An aspartate on an acidic helix sits at the heart of this site on a bacterial antitoxin, with a glutamate-rich loop to one side and an arginine-bearing helix to the other. The binder was an antibody Fv, with its heavy chain (HC) and light chain (LC) each numbered sequentially. All structures and binding effects here were computed and would need confirming by experiment.

Target sequence: MKKVALSEVKDDLSRFLRLAEKEEVVITRHGRPAGVLIGFESEDDWFDYRLQNDPRFLKRVEAARTSLRAGRGKKIEKVKT

Starting Fv: VH: EVQLVQSGPELKKPGASVKVSCKASGYNFFIYYHNWVRQAPGQGLEWMGWIIHLGGGTTYADDFKGRFVFSLDTSVSTAYLQISSLKAEDTAVYYCEREGYIPNWGQGTLVTVSS VL: DIQVTQSPSSLSASVGDRVTITCITSTDVGILLNWYQQKPGKVPKLLISGLVPFIPGVPSRFSGSGSGTDFTLTISSLQPEDVATYYCLQQYSSIYTFGQGTKVEIK

Modelled complex:
Amino acid sequence: MKKVALSEVKDDLSRFLRLAEKEEVVITRHGRPAGVLIGFESEDDWFDYRLQNDPRFLKRVEAARTSLRAGRGKKIEKVKT
Amino acid sequence: EVQLVQSGPELKKPGASVKVSCKASGYNFFIYYHNWVRQAPGQGLEWMGWIIHLGGGTTYADDFKGRFVFSLDTSVSTAYLQISSLKAEDTAVYYCEREGYIPNWGQGTLVTVSS
Amino acid sequence: DIQVTQSPSSLSASVGDRVTITCITSTDVGILLNWYQQKPGKVPKLLISGLVPFIPGVPSRFSGSGSGTDFTLTISSLQPEDVATYYCLQQYSSIYTFGQGTKVEIK
């Protein structure tokens, strides 16, 4: 874990965002914890982060999967062979 | 590329301790759950528990509360399983697994406990 | 804890046979039950997921069905390379549970 003052982050956000891909970066304000910066190396990391930390996102993914399994409730069109 | 590389096989005597490592690469280590899974010879898979750095969570299955300790070292992107007071029934392959939409598994570490 | 009962514990079938393996959970787990394949001496491999519709590298003869408490893995036409032990895993609760496994062999 690395603690970084807000003023330092403002001066070099890109560097601290890259650091946040490897370790937790805590932004401090007046020496007190005020926020956390989390960097993602990939879209997969961002997707997985949402699955595990956002219950509404998980519900949406579950709902989409359930709809796909149910065959969307439609009858299969007649196949003339 | 996501990789989990585990430490090599261990041969131990009853009563000793062992520490299995699982070195991760290719992803943001500290945001993921890491599971440990045991498989005794000829037996099924047993989920042992998980650990995550973000939020500081650890959970152990009931059978693994006590002698089994998970830890993380985020500075080297490595998960650890420590087993103390080893018993013959601890002989198994131990897997680490990074949880996710598509999970990734380490290659397993054989721990053999014999007199 | 959520119990998972997997059946059968083993089966033997011929190449081309349809094979079914079942898992029953003690509590409704929604769709959060996965299937793993483990070949002898190999690491377990995710075969079917409740969340992921298309897992790369998994032959189309493998399919999963069910939700809630009753789940089935189907191999529509058993192949020689499908000799393995199959496990289901519930991940609905914070305490995960594997089924005891089903060993599949060729006659």

Each candidate was compared with the parent, the best design up to that point. Residues marked HC or LC belong to the antibody, and all others to the target.

The first candidate changed HC Tyr32 to Trp, and the predicted effect was strongly negative. The tyrosine, in CDR-H1, had lain against target Asp45 and Asp48 and hydrogen-bonded to both. The candidate could not be placed reliably on the target, perhaps because the larger indole could not reproduce that arrangement.

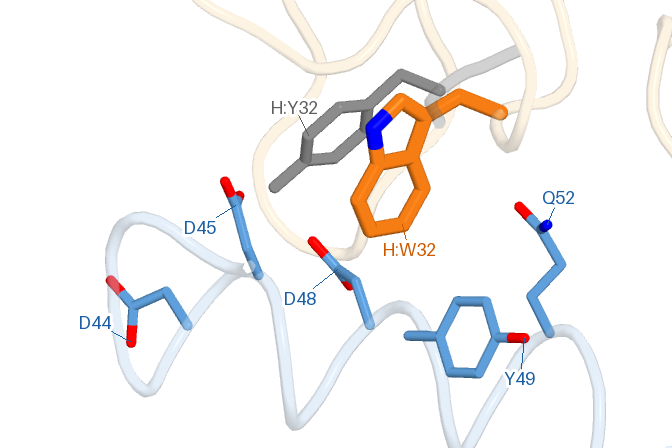
HC Tyr32 to Trp near target Asp45 and Asp48, with the old side chain in gray, the new one in orange and target residues in blue. Throughout, dashed lines are the polar contacts of just the one model drawn; only those that persist from model to model count as bonds in the text.

HC Tyr101 to Asp, together with LC Ile31 to Tyr, was expected to reduce affinity sharply. HC Tyr101, in CDR-H3, had touched target Phe47 and Leu51 and bonded to Asp48 through its backbone, while LC Ile31, in CDR-L1, had rested on Glu62 and Arg65. No dependable complex emerged. A carboxylate beside Asp48 may have been repelled, but the two substitutions could not be judged separately.

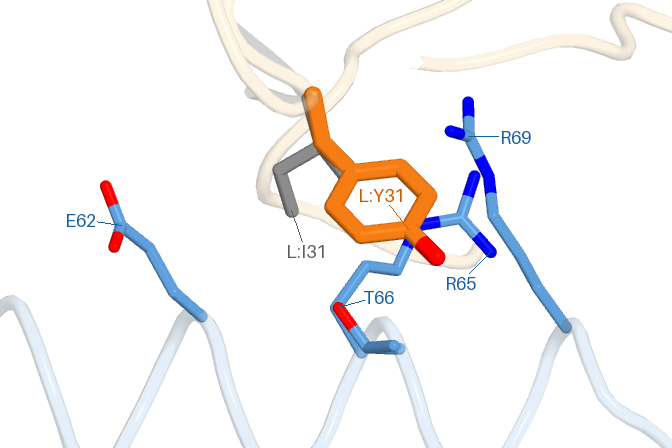
LC Ile31 to Tyr, laid onto the parent's pose, near target Glu62 and Arg65.

HC Glu99 to Gln was computed to be favorable, and this candidate became the parent. Neither side chain at this CDR-H3 position made lasting contact with the target, so direct contacts did not explain the gain. Removing a negative charge may have eased the approach to an acidic surface.

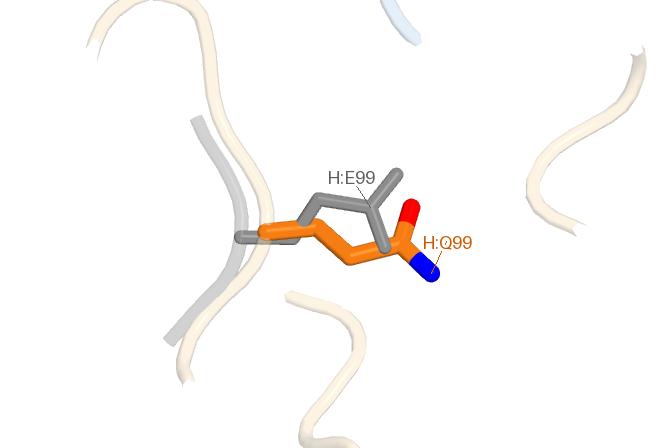
HC Glu99 to Gln, with no target residue close enough to be drawn.

Changing HC Phe30 to Lys was predicted to diminish binding greatly. The CDR-H1 ring had spread across target Lys22, Glu23 and Glu24. Lysine bonded to the Lys22 backbone and still touched Glu23, but lost Glu24. The salt bridge from HC Arg98 to Asp48 also disappeared, as did the HC Asn28 bond to Glu21 and the LC Pro53 contact with Leu68. Despite its glutamates, this patch seemed to suit a broad ring better than a positive charge.

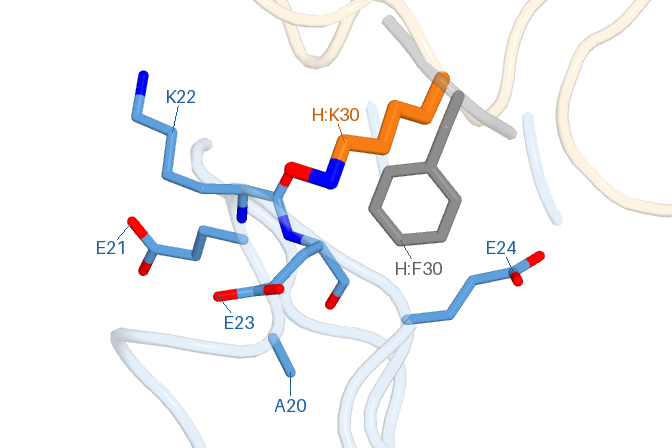
HC Phe30 to Lys beside target Ala20 through Glu24.

For LC Leu51 to Ile, in CDR-L2, the predicted effect was negative. Leucine had brushed target Leu58, Val61, Glu62 and Arg65, whereas isoleucine made a backbone hydrogen bond to Arg65. HC Tyr101 traded its contact with target Leu51 for a bond to Asp44, and the HC Arg98 salt bridge was lost. Branching nearer the backbone may have shifted how the Fv sat.

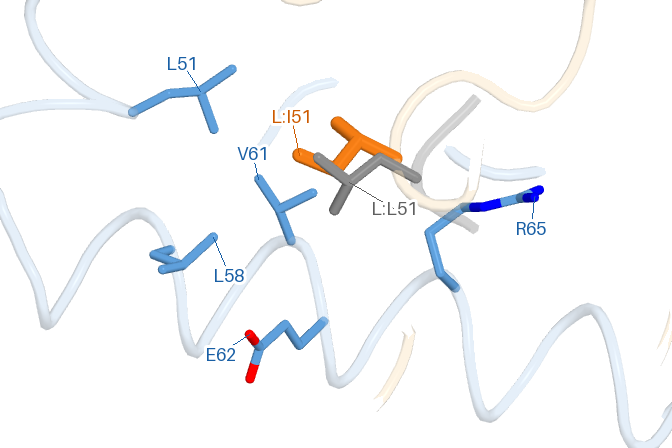
LC Leu51 to Ile near target Leu58, Val61, Glu62 and Arg65.

Pairing HC Phe30 to Arg with LC Val52 to Tyr was computed to be highly unfavorable. The pair replaced the ring covering the glutamate-rich loop and enlarged a CDR-L2 residue that had only grazed target Arg65. The binding geometry became uncertain. This echoed the lysine result at HC position 30, although the tyrosine could also have been responsible.

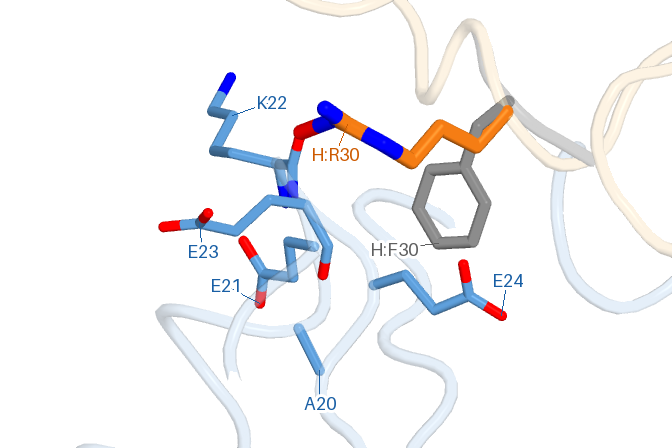
HC Phe30 to Arg beside target Ala20 through Glu24.

LC Ile31 to Leu was expected to enhance affinity and was carried forward. Leucine kept the contacts with target Glu62 and Arg65 and added a backbone hydrogen bond to Glu62. Neighboring LC Leu32 reached Leu58, and HC Asn28 settled against Asp45, although bonds from HC Asn28 to Glu21 and LC Ser49 to Arg65 were lost. The differently branched side chain probably let CDR-L1 fit the helix more closely.

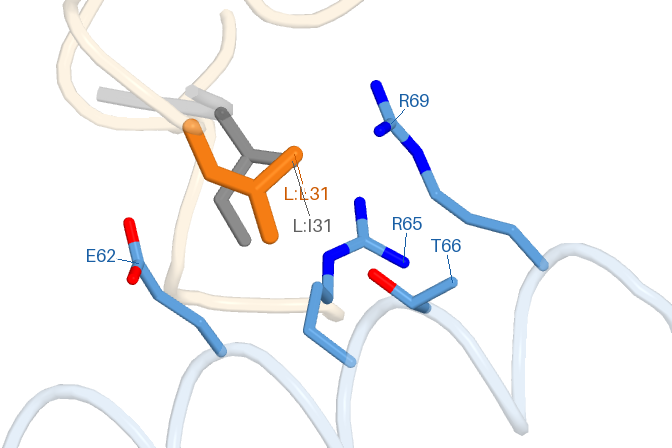
LC Ile31 to Leu near target Glu62 and Arg65.

With HC Asn28 to Asp, the predicted effect was severely negative. This CDR-H1 asparagine had bonded to the target Gly39 backbone and to Asp45, while touching Glu41. The candidate had no well-defined placement. Aspartate has nearly the same shape, so the likely causes were the loss of an amide donor and a new negative charge among carboxylates.

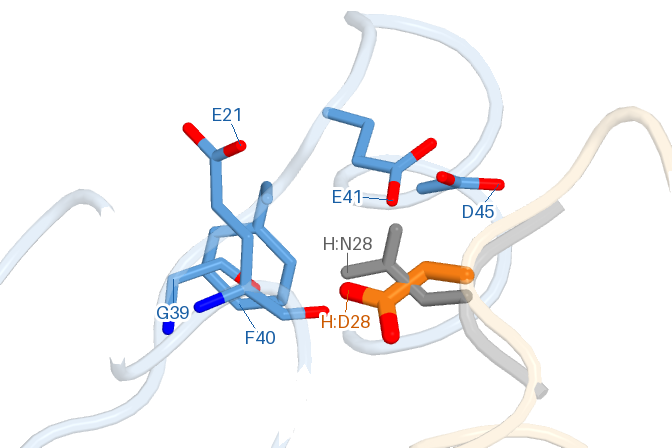
HC Asn28 to Asp among target Glu21, Gly39, Glu41 and Asp45.

HC Leu54 to Gln was predicted to diminish binding. The CDR-H2 leucine had nestled against target Glu24, Ile38 and Tyr49, but glutamine only skimmed Ile38, Tyr49 and Asn53. The contacts gained with LC Leu31 also vanished. A polar amide was apparently a poor match for this largely hydrophobic patch.

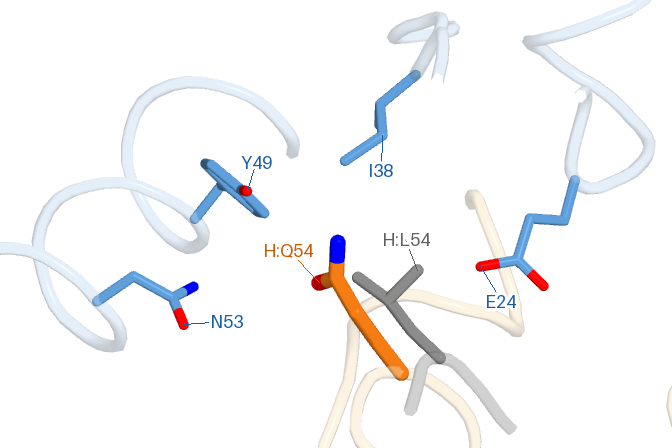
HC Leu54 to Gln near target Glu24, Ile38, Tyr49 and Asn53.

The substitution of LC Val52 to Ile was computed to be unfavorable. Valine had made only glancing contact with target Arg65, and isoleucine instead reached Phe47. New hydrogen bonds formed from HC Asn28 and HC Tyr101, but HC Leu54 left Tyr49 and LC Pro53 left Arg65. The extra bulk may have displaced more useful contacts than it created.

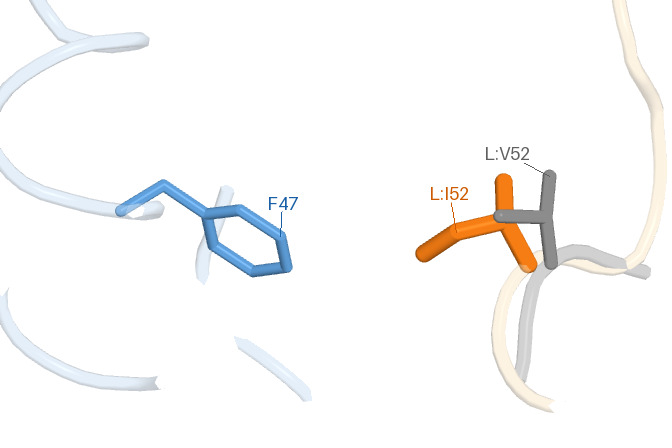
LC Val52 to Ile near target Phe47.

HC Asn28 to Thr, combined with HC Tyr101 to His, was predicted to boost binding, and both entered the parent. Threonine exchanged the bond to the target Gly39 backbone for one to the Glu41 backbone, touched Glu21 and added a side-chain bond to Asp45. Histidine gave up Leu51 and Lys80, kept Phe47, met Asp44 and added a side-chain bond to Asp48. LC Ser49 regained Arg65, while the HC Arg98 salt bridge and the LC Leu31 bond to Glu62 were lost. Both new side chains can donate hydrogen bonds to carboxylates, which plausibly helped, but neither was tested alone.

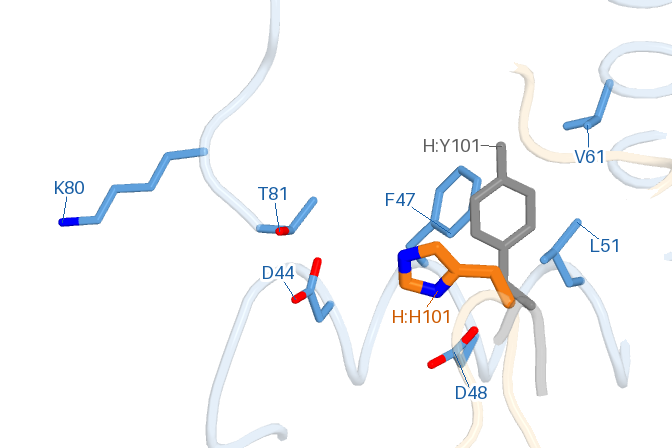
HC Tyr101 to His near target Asp44, Phe47, Asp48 and Leu51.

HC Tyr33 to Val with HC His53 to Arg had an essentially neutral predicted effect, and the parent was retained. Valine, in CDR-H1, kept only a trace of the tyrosine's contact with target Gln52. Arginine, in CDR-H2, lost the histidine's hydrogen bond to Glu24 and found no stable partner. Those contacts may have contributed little, unless the substitutions offset each other.

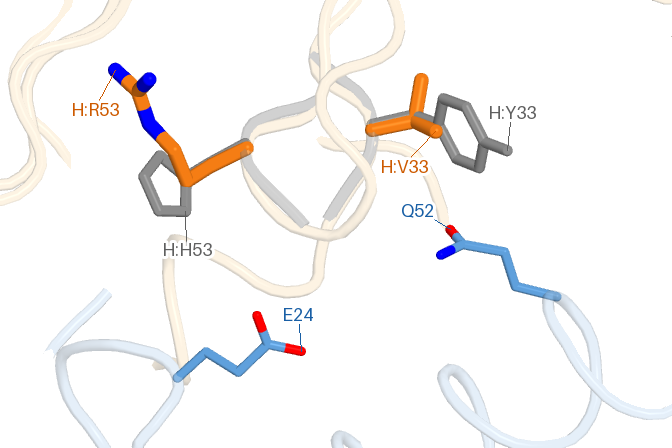
HC Tyr33 to Val and HC His53 to Arg, with target Gln52 and Glu24.

Together, HC Gly100 to Val and LC Leu51 to Met were expected to reduce affinity substantially. Valine pressed against target Asp48, which glycine had hardly reached, and adjacent HC His101 lost its backbone bond to Asp48 and its packing with Asp44 and Asp48. Methionine kept Val61 and Glu62 but lost Leu58. Crowding in CDR-H3 was a plausible cause, though either substitution could have contributed.

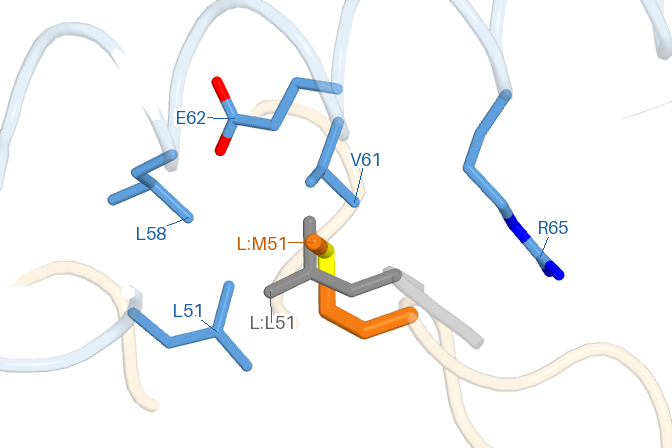
LC Leu51 to Met near target Leu58, Val61 and Glu62.

HC Tyr32 to Trp, made this time in the current parent, was computed to be very unfavorable. Tryptophan still lay against both aspartates and bonded to target Asp45, but the hydrogen bond to Asp48 was gone. HC Thr28 also loosened from Asp45, and HC His53 lost Glu24. Both tryptophan results suggested that the tyrosine's size and hydroxyl mattered more than aromatic surface alone.

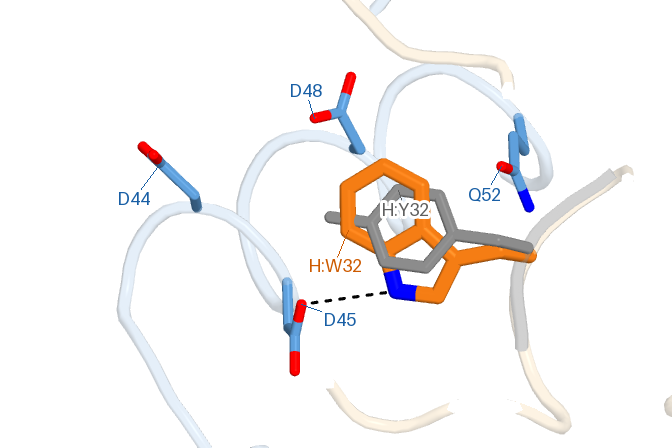
HC Tyr32 to Trp near target Asp44, Asp45, Asp48 and Gln52.

LC Pro56 to Phe was predicted to leave binding about unchanged and was not adopted. Neither residue at this CDR-L2 position consistently touched the target. The HC His53 bond to Glu24 disappeared, again hinting that it was dispensable.

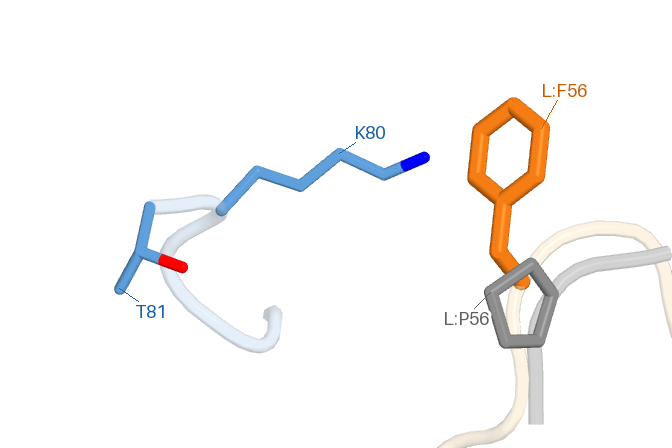
LC Pro56 to Phe, with target Lys80 and Thr81.

The best design carried HC Asn28 to Thr, HC Glu99 to Gln, HC Tyr101 to His and LC Ile31 to Leu. It was predicted to bind far better than the starting Fv, with moderate confidence in the modelled interface.

Final Fv: VH: EVQLVQSGPELKKPGASVKVSCKASGYTFFIYYHNWVRQAPGQGLEWMGWIIHLGGGTTYADDFKGRFVFSLDTSVSTAYLQISSLKAEDTAVYYCERQGHIPNWGQGTLVTVSS VL: DIQVTQSPSSLSASVGDRVTITCITSTDVGLLLNWYQQKPGKVPKLLISGLVPFIPGVPSRFSGSGSGTDFTLTISSLQPEDVATYYCLQQYSSIYTFGQGTKVEIK

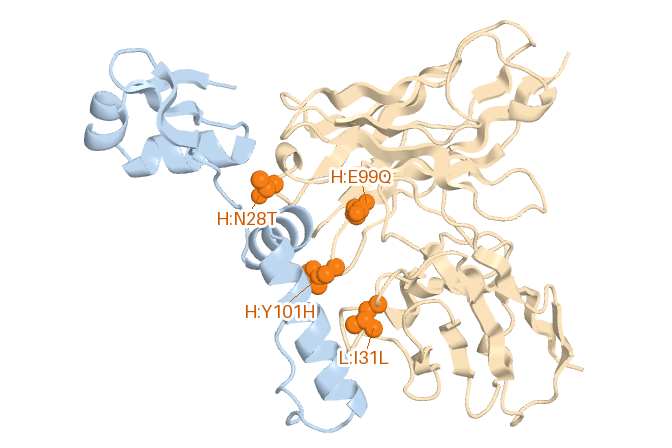
The final complex, with the target in pale blue, the Fv in pale orange and side chains that differ from the start as orange spheres.

Overall, the predictions favored hydrogen-bond donors facing target Asp45 and Asp48: tyrosine at HC 32 and, as a pair, threonine at HC 28 and histidine at HC 101. Around this center, they favored phenylalanine at HC 30 over the glutamate-rich loop, leucine at HC 54 against Ile38 and Tyr49, and leucines at LC 31 and LC 51 along the Leu58 to Arg65 helix. They weighed against negative charge at HC 28 and HC 99, lysine at HC 30, a polar amide at HC 54, and extra bulk at HC 32 or LC 52. Aspartate at HC 101 and valine at HC 100 were also suspect, though each was tried only alongside another substitution.